# Side-chain replacements in an antibody Fv against an Acinetobacter PepSY domain protein

The surface covered by this antibody Fv was a stretch of β-strands on a PepSY domain-containing protein from Acinetobacter. Lysine and arginine side chains gave it a largely positive character, with an exposed tyrosine among them and an aspartate nearby. All structures and binding outcomes described here came from computation, and none was measured in an experiment.

Target sequence: MKFNIKKILTFLTLAISLAFFSNYMTNRDYKKNEKNIAQIFQQDTELHEKYGTIENYKLRKSGWYSGDSQEHTPYYYYHFYIKGNLKDGVIELKTYENQEKYAIKYIQ

Starting Fv: VH: EVQLVQSGPELKKPGASVKVSCKASGYTFTDGFMNWVRQAPGQGLEWMGWIDTDTGETTYADDFKGRFVFSLDTSVSTAYLQISSLKAEDTAVYYCERDVTGANWGQGTLVTVSS VL: DIQVTQSPSSLSASVGDRVTITCITSTDVDFFLNWYQQKPGKVPKLLISGASTLQPGVPSRFSGSGSGTDFTLTISSLQPEDVATYYCLQFDPPYTTFGQGTKVEIK

Folding the sequences together gives this model.
């Protein structure tokens, strides 16, 4: 069977395009929610009880879950390093598209 | 109490492989990241990378891309560091450490590579 | 690659002296820099998290300051038990970097 350079170039182009698209979508989603995330960190009472005033935070990783057949609710998840005036730590923040609700899991 | 217990010291010849284990207890193993840190004799601490204990996703520091492989067995709450094609310069103490908050370290595993 | 420059590499001081160790990062890490103490044959111990947060059980003579790229660990009055090597660690995901360490000795 002959080596087909067009098929190989097409495959490589698709793989590169998918990688760029995935990175673009992830960055766009975080920036879209950035103000909501900052508001959560400023206002959430339990977060402030644990860490005190949130002085700064740094994104560790993020992603998106499309939902499952039982809940049908997609969500974004973010892992943040938290610098508080009482304590530092790591959290997971879940946010839901078109909803005001969010969830915080305390990792450390 | 959180504990990280590492496997015992290893004496290896150049070209061999070694697998260091780090067994965690006292917390939910899949809730975080496990870091690996190297310290050559008389030298400083070097961050090697981390593994997400939930997903198995890895990040390696540039100097540790290649012969160094992180893995997990979540059924026994254990992280592993495997080093292939051992060189004399791999002689060091290897630590596991829970996340970057830095409070929980394994006791260290001395790997000695000598011809 | 992210670089962290820790200075000095070593120092020798008398009991009661004020000791200052610095770390300079190649990128702005805000407050995300930790300080560790390692005594010979021991695992590292976290002293300061987030540039300035003193860890439980750490003597109050230890303090940390700085933000962005310039960070300082201070021992206000050096004690014999403070003989150790001190490391800073900065984190700027996905990477984490240790400083090269500062060995502290008593004259």
């Amino acid at each position: 069977m002959k080596f087909n350079i067009k098929k190989i170039l097409t495959f490589l182009t698709l793989a590169i395009s998918l990688a760029f698209f995935s990175n673009y979508m992830t960055n766009r989603d975080y920036k879209k929610n950035e103000k909501n995330i900052a508001q959560i960190f400023q206002q959430d009472t339990e977060l402030h009880e644990k860490y005190g005033t949130i002085e700064n935070y740094k994104l560790r990783k993020s992603g998106w879950y499309s939902g499952d057949s039982q809940e049908h609710t997609p969500y974004y998840y973010y892992h943040f390093y938290i610098k508080g005036n009482l304590k530092d730590g790591v959290i997971e923040l879940k946010t839901y598209e078109n909803q005001e609700k969010y969830a915080i899991k305390y990792i450390q | 109490e959180v504990q990280l217990v590492q496997s015992g010291p290893e004496l290896k010849k150049p070209g061999a492989s070694v697998k260091v284990s780090c067994k965690a207890s006292g917390y939910t193993f899949t809730d975080g990241f496990m870091n690996w840190v190297r310290q050559a004799p008389g030298q400083g601490l070097e961050w090697m990378g981390w593994i997400d204990t939930d997903t198995g996703e890895t990040t390696y520091a540039d100097d540790f891309k290649g012969r160094f492989v992180f893995s997990l067995d979540t059924s026994v709450s254990t992280a592993y560091l495997q080093i292939s094609s051992l060189k004399a310069e791999d002689t060091a103490v290897y630590y596991c450490e829970r996340d970057v908050t830095g409070a929980n370290w394994g006791q260290g595993t001395l790997v000695t590579v000598s011809s | 690659d992210i670089q962290v420059t820790q200075s000095p590499s070593s120092l020798s001081a008398s009991v009661g002296d004020r000791v200052t160790i610095t770390c300079i990062t190649s990128t702005d890490v805000d407050f995300f820099l930790n300080w560790y103490q390692q005594k010979p044959g021991k695992v590292p111990k976290l002293l300061i998290s987030g540039a300035s947060t003193l860890q439980p059980g750490v003597p109050s003579r230890f303090s940390g300051s700085g933000s962005g790229t310039d960070f300082t660990l201070t021992i206000s009055s050096l004690q014999p038990e403070d003989v150790a090597t001190y490391y800073c660690l900065q984190f700027d995901p996905p990477y984490t970097t240790f400083g090269q360490g500062t060995k502290v000795e008593i004259k």

Residues are numbered sequentially along each chain, without an antibody numbering scheme. Antibody residues are marked heavy or light, and the others belong to the target.

In the starting model, heavy D31, heavy D52, heavy D99 and light D92 formed salt bridges with target K105, K61, R60 and K58, respectively. Heavy V100, light F32 and light F91 lay against target Y81, while light S49 and light T53 hydrogen-bonded to target D88 and K83. Each mutant was made from the best design so far, called the parent, and compared with it.

## Light G50->D

The light G50->D mutant ranked far worse than the starting Fv. This CDR-L2 glycine had only grazed target K83 and D88, and with aspartate the complex could not be modelled reliably. A carboxylate might suit the lysine, but it probably crowded a tight spot and repelled D88. The glycine stayed.

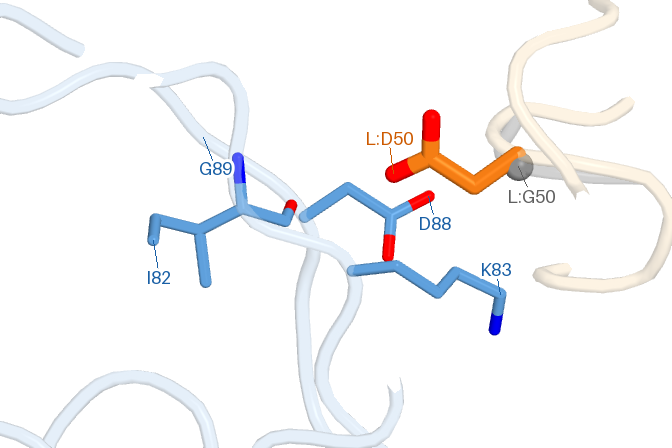
Light G50->D laid onto the parent's pose near target K83 and D88, with the old side chain gray, the new one orange and target residues blue. These views use one predicted model apiece and draw its polar contacts as dashes; the discussion ignores those that don't recur across predictions.

## Light T96->D

Predicted binding was improved by light T96->D. Neither threonine nor aspartate at this CDR-L3 position made a lasting contact with the target, although the backbone of light G50 gained a hydrogen bond to target Y81. The benefit therefore seemed indirect, perhaps a small shift of the loops or a better overall charge match to the basic surface. This mutant became the parent.

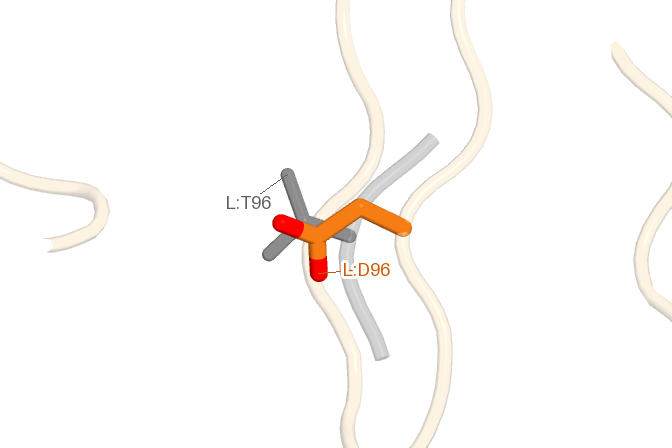
Light T96->D, with no target residue close enough to be drawn.

## Heavy D52->E, light T53->Y and light F91->W

Together, heavy D52->E, light T53->Y and light F91->W were predicted to destabilize the complex severely. In the parent, heavy D52 had paired with target K61, light T53 had hydrogen-bonded to K83 and D88, and light F91 had rested on Y81. The mutant had no dependable pose. Each replacement enlarged a side chain already in contact, so crowding was plausible, but none could be blamed individually. All were dropped.

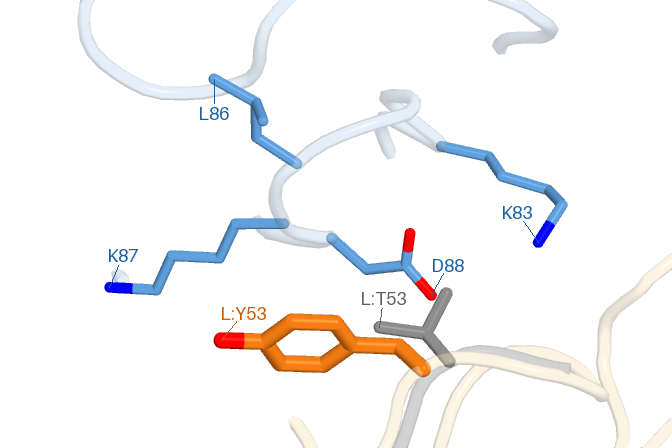
Light T53->Y beside target K83, L86, K87 and D88.

## Light D30->E

Light D30->E left predicted binding essentially unchanged. The CDR-L1 aspartate had hydrogen-bonded to target N56, whereas the longer glutamate reached K58 and formed a salt bridge. Elsewhere, heavy D99 came against target Q108 and light P93 lost touch with K58. These exchanges apparently balanced out, and the parent was retained.

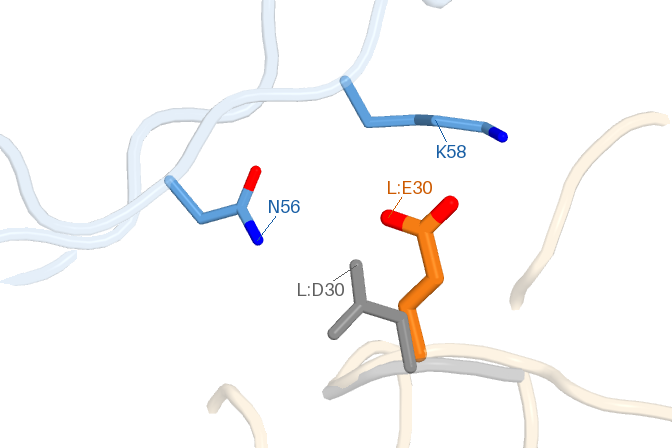
Light D30->E with target N56 and K58.

## Heavy G102->S

The heavy G102->S mutant ranked level with the parent. Glycine at this CDR-H3 position had no persistent target contact, and serine merely brushed Q108. There seemed to be room for a small polar side chain but little for it to do, and it was not adopted.

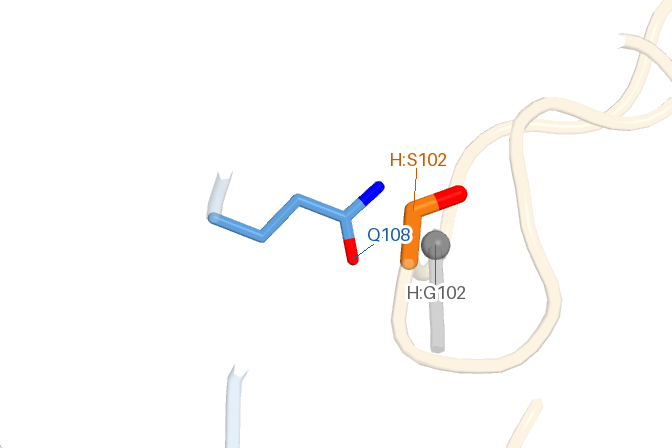
Heavy G102->S near target Q108.

## Heavy D99->L

Heavy D99->L was predicted to weaken binding sharply. The aspartate in CDR-H3 had formed a salt bridge with target R60, and with leucine no convincing pose emerged. Leucine is branched like aspartate but offers neither charge nor hydrogen bonds, so it presumably left the arginine without a partner. The aspartate was kept.

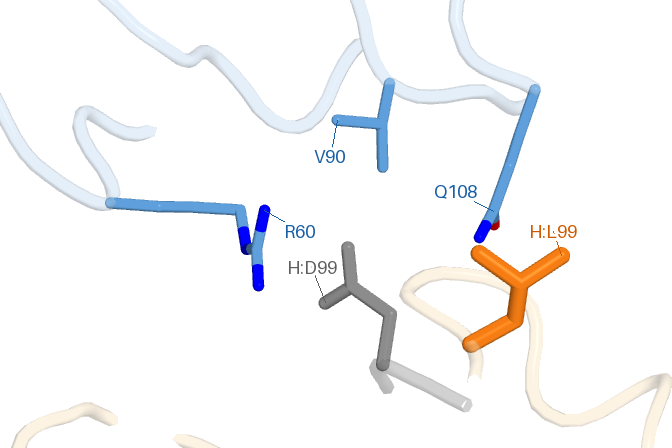
Heavy D99->L laid onto the parent's pose, with target R60, V90 and Q108.

## Heavy D52->H, light D30->E and light F31->Y

Predicted binding was reduced when heavy D52->H, light D30->E and light F31->Y were combined. Heavy H52 gave up the salt bridge to target K61, instead lying against Y77 and H79 and hydrogen-bonding to H79 and E92. Around it, heavy W50 met K61, heavy T55 met Y77, and heavy D54 came close to the like charge of E92. Heavy R98 lost its contact with Q108.

Light E30 kept the hydrogen bond to target N56, but light Y31 only skimmed N56 and K83, where phenylalanine had packed. Since light D30->E had been neutral alone, the other replacements were the likelier causes, though their effects could not be separated. The parent stood.

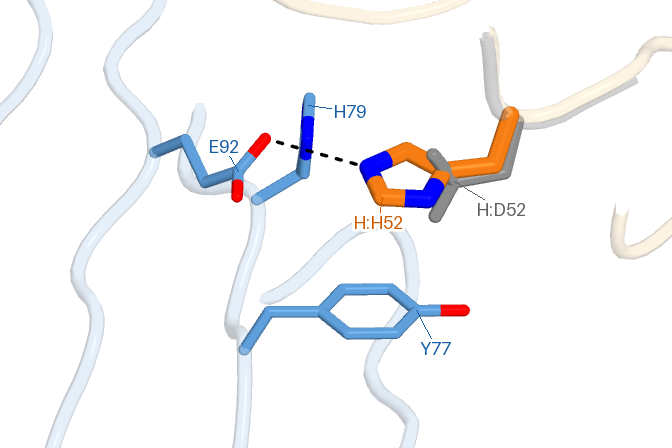
Heavy D52->H with target Y77, H79 and E92, the parent laid onto the mutant's pose.

## Heavy D52->N

On its own, heavy D52->N ranked worse. The CDR-H2 aspartate had lain against target K61 and formed a salt bridge with it, while the mutant could not be placed with confidence. Asparagine keeps nearly the same shape and removes the charge, which suggested that the charge mattered here. The replacement was discarded.

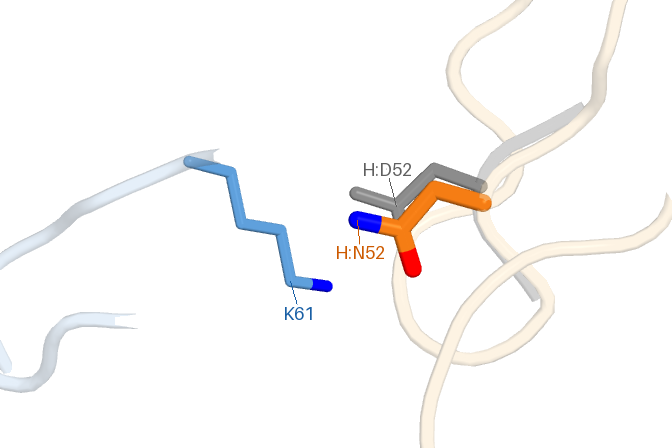
Heavy D52->N laid onto the parent's pose beside target K61.

## Light F32->L

Light F32->L was predicted to strengthen binding greatly. Leucine at this CDR-L1 position packed against target K58 and Y81, just as phenylalanine had. The differences lay nearby: light F31 gained contact with K58 and light P93 with Y81, while the hydrogen bond from the light G50 backbone to Y81 disappeared. The smaller hydrophobic side chain may have let the neighbouring loops settle closer to the strands. This mutant, which also carried light D96, became the parent.

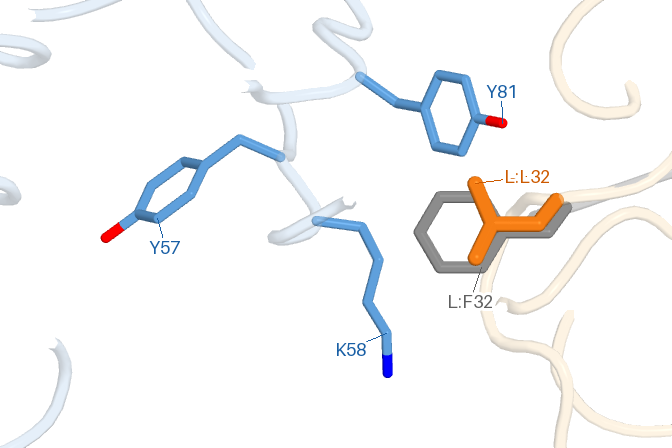
Light F32->L with target Y57, K58 and Y81.

## Heavy D99->K

With heavy D99->K, predicted binding fell steeply. The parent's salt bridge to target R60 depended on the aspartate, and the lysine mutant yielded no trustworthy pose. Reversing the charge would set one cation against another. Taken with the leucine result, this pointed to a need for an acid opposite R60, and heavy D99 remained.

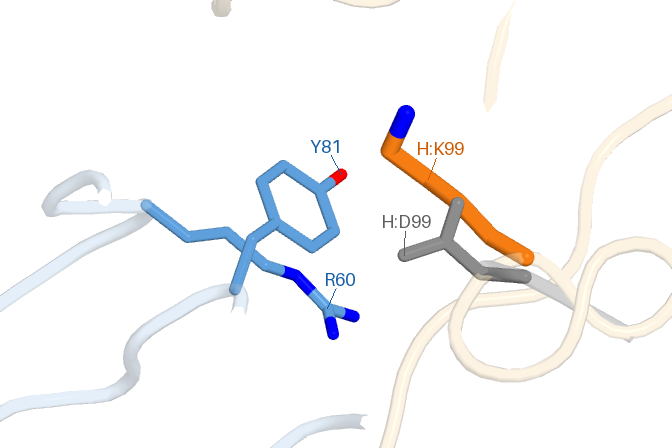
Heavy D99->K laid onto the parent's pose, with target R60 and Y81.

## Heavy G32->W

Heavy G32->W was predicted to destabilize the complex markedly. The CDR-H1 glycine had made no stable target contact, whereas tryptophan pressed against R60, H79, V90 and I107. Meanwhile, heavy R98 lost its hydrogen bond to the backbone of target I107. The large ring may have acted as a wedge, adding contact at the expense of the surrounding fit. It was not carried forward.

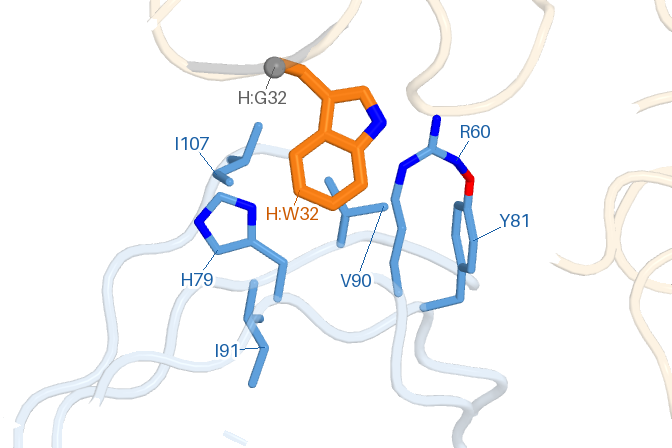
Heavy G32->W among target R60, H79, Y81, V90 and I107.

## Heavy R98->L, light F31->E and light S49->N

The mutant with heavy R98->L, light F31->E and light S49->N ranked far below the parent. It took up a different pose. Heavy L98 made no regular contact, where arginine had hydrogen-bonded to the target I107 backbone. Light F31 had covered N56, Y57, K58 and K83, but glutamate paired with K105 instead. The framework residue light S49 had hydrogen-bonded to D88, while asparagine lay against Y77.

Losing several anchors at once probably released the original pose, and the new salt bridge did not compensate. No single replacement was isolated, and none was kept.

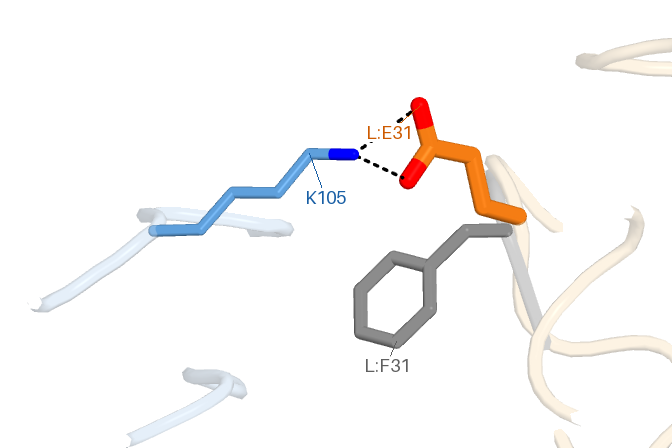
Light F31->E with target K105, the parent laid onto the mutant's pose.

## Light D30->E with light L32 present

Tried in the current parent, light D30->E made no appreciable difference to predicted binding. As before, a hydrogen bond to target N56 gave way to a salt bridge with K58. An exposed ion pair competes with water and may be worth little more than the bond it replaces. The parent did not change.

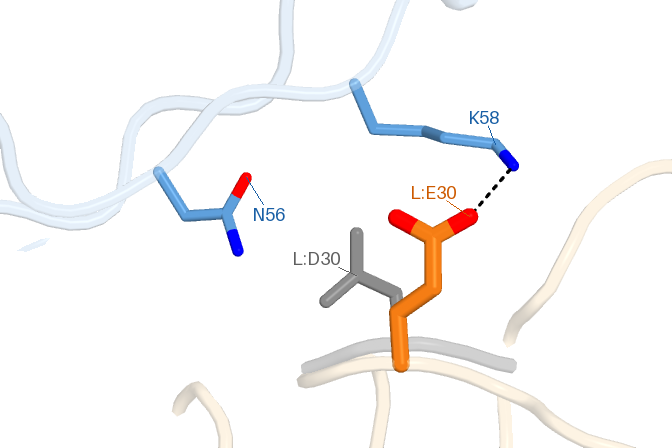
Light D30->E beside target N56 and K58.

## Heavy W50->N

Predicted binding was unchanged by heavy W50->N. Neither side chain at this CDR-H2 position touched the target consistently, which probably explained why so large a loss of bulk was tolerated. The parent was retained.

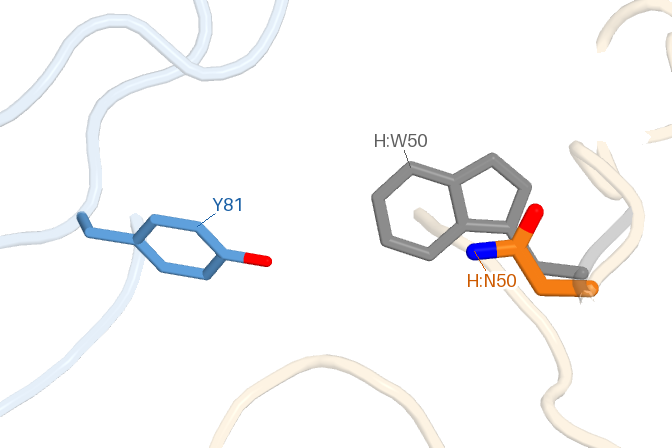
Heavy W50->N, with target Y81 nearby.

## Heavy W50->N, heavy A103->D and light D30->E

The combination of heavy W50->N, heavy A103->D and light D30->E ranked better. Light E30 again traded the hydrogen bond to target N56 for a salt bridge with K58. Heavy positions 50 and 103, the latter in CDR-H3, had no sustained target contact before or after.

Heavy W50->N and light D30->E had each been neutral in this parent, so the gain could have come from heavy A103->D, which was never tried alone, or from the replacements acting together. Extra negative charge might have helped, but the contacts did not explain the result. The triple mutant became the parent.

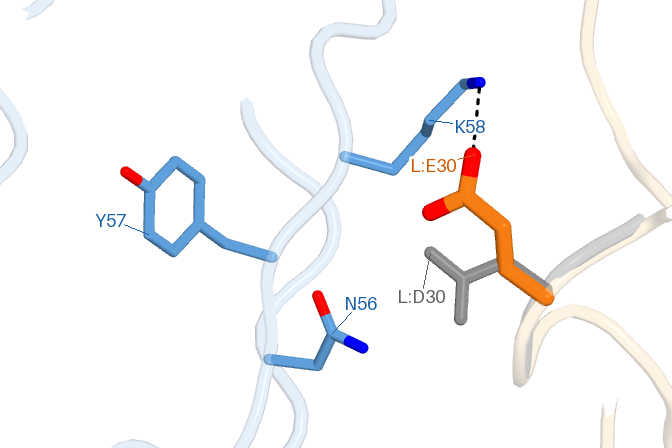
Light D30->E with target N56, Y57 and K58.

## Light G50->E

Light G50->E was predicted to weaken binding drastically. In the parent, the glycine backbone hydrogen-bonded to target K83 and D88, and with glutamate no reliable pose was found. As with aspartate earlier, the side chain probably obstructed this close approach and brought negative charge near D88. Glycine was kept.

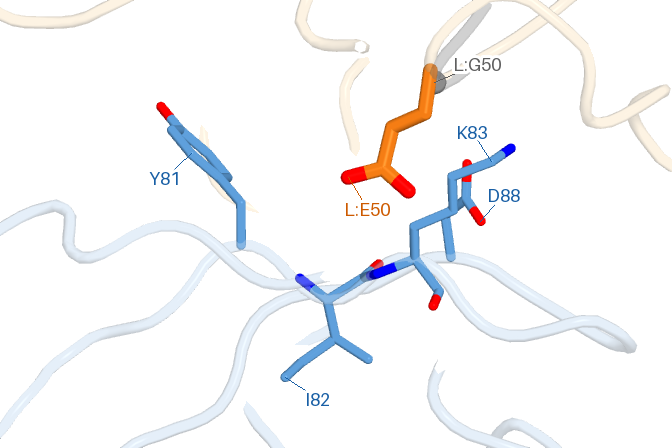
Light G50->E laid onto the parent's pose, with target Y81, I82, K83 and D88.

## Heavy D31->Y, light G50->E and light F91->I

A mutant carrying heavy D31->Y, light G50->E and light F91->I ranked far worse. In the parent, heavy D31 had paired with target K105 and touched I107, light G50 had bonded through its backbone to K83 and D88, and light F91 had lain on Y81. The mutant's pose was too uncertain to interpret. Light G50->E alone had caused a large predicted loss, so little could be learned about its companions. All were set aside.

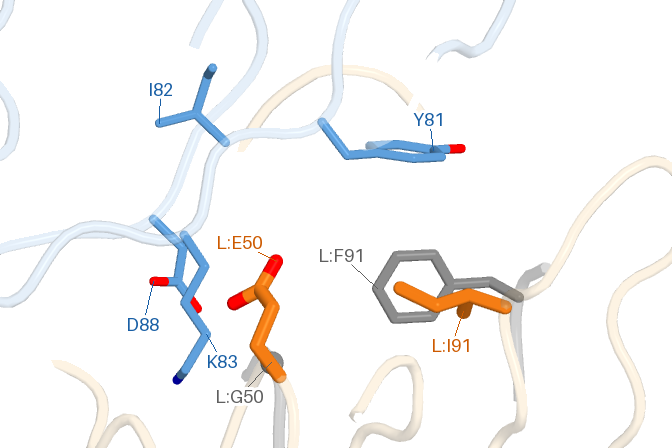
Light G50->E and light F91->I laid onto the parent's pose, with target Y81, I82, K83 and D88.

## The best design

The best design carried heavy W50->N and A103->D together with light D30->E, F32->L and T96->D. It ranked far better than the starting Fv, and its interface was modelled with confidence.

Final Fv: VH: EVQLVQSGPELKKPGASVKVSCKASGYTFTDGFMNWVRQAPGQGLEWMGNIDTDTGETTYADDFKGRFVFSLDTSVSTAYLQISSLKAEDTAVYYCERDVTGDNWGQGTLVTVSS VL: DIQVTQSPSSLSASVGDRVTITCITSTDVEFLLNWYQQKPGKVPKLLISGASTLQPGVPSRFSGSGSGTDFTLTISSLQPEDVATYYCLQFDPPYDTFGQGTKVEIK

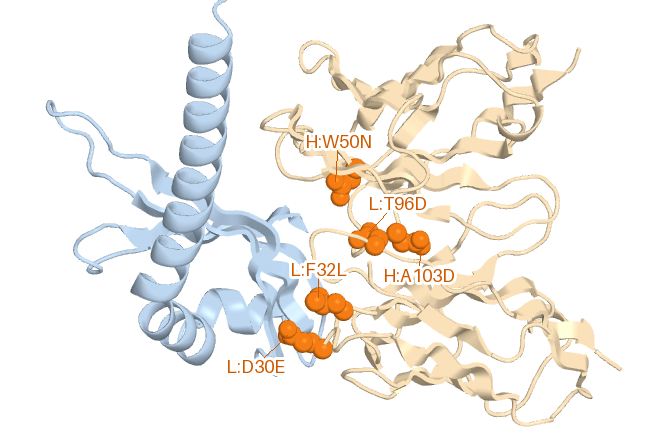
The whole final complex, with the target pale blue, the Fv pale orange and the side chains that differ from the start as orange spheres.

## What this target wants from a binder

The predictions favored acids facing the target's basic side chains. The evidence was clearest for heavy D99 opposite R60, followed by heavy D52 opposite K61. In the final model, heavy D54 also paired with K61, heavy D31 with K105, and light E30 and D92 with K58, although aspartate and glutamate at light 30 ranked alike when compared directly. Acids at light 96 and heavy 103 accompanied predicted gains without steady target contact.

Around target Y81 and K58, the models favored close hydrophobic packing from light F31, L32, F91 and P93, with heavy V100 and T101 also covering Y81. At light 32, leucine ranked far above phenylalanine. Hydrogen bonds completed the interface: light S49, S52, T53 and the G50 backbone engaged the K83 and D88 patch, while heavy R98 and T101 held the I107 backbone and Q108.

The predictions argued against removing the charge at heavy 99 or heavy 52, placing a bulky ring at heavy 32, and replacing light G50 with an acid. Even on this basic surface, negative charge was favored only in places that appeared to have room for it and no opposing acid close by.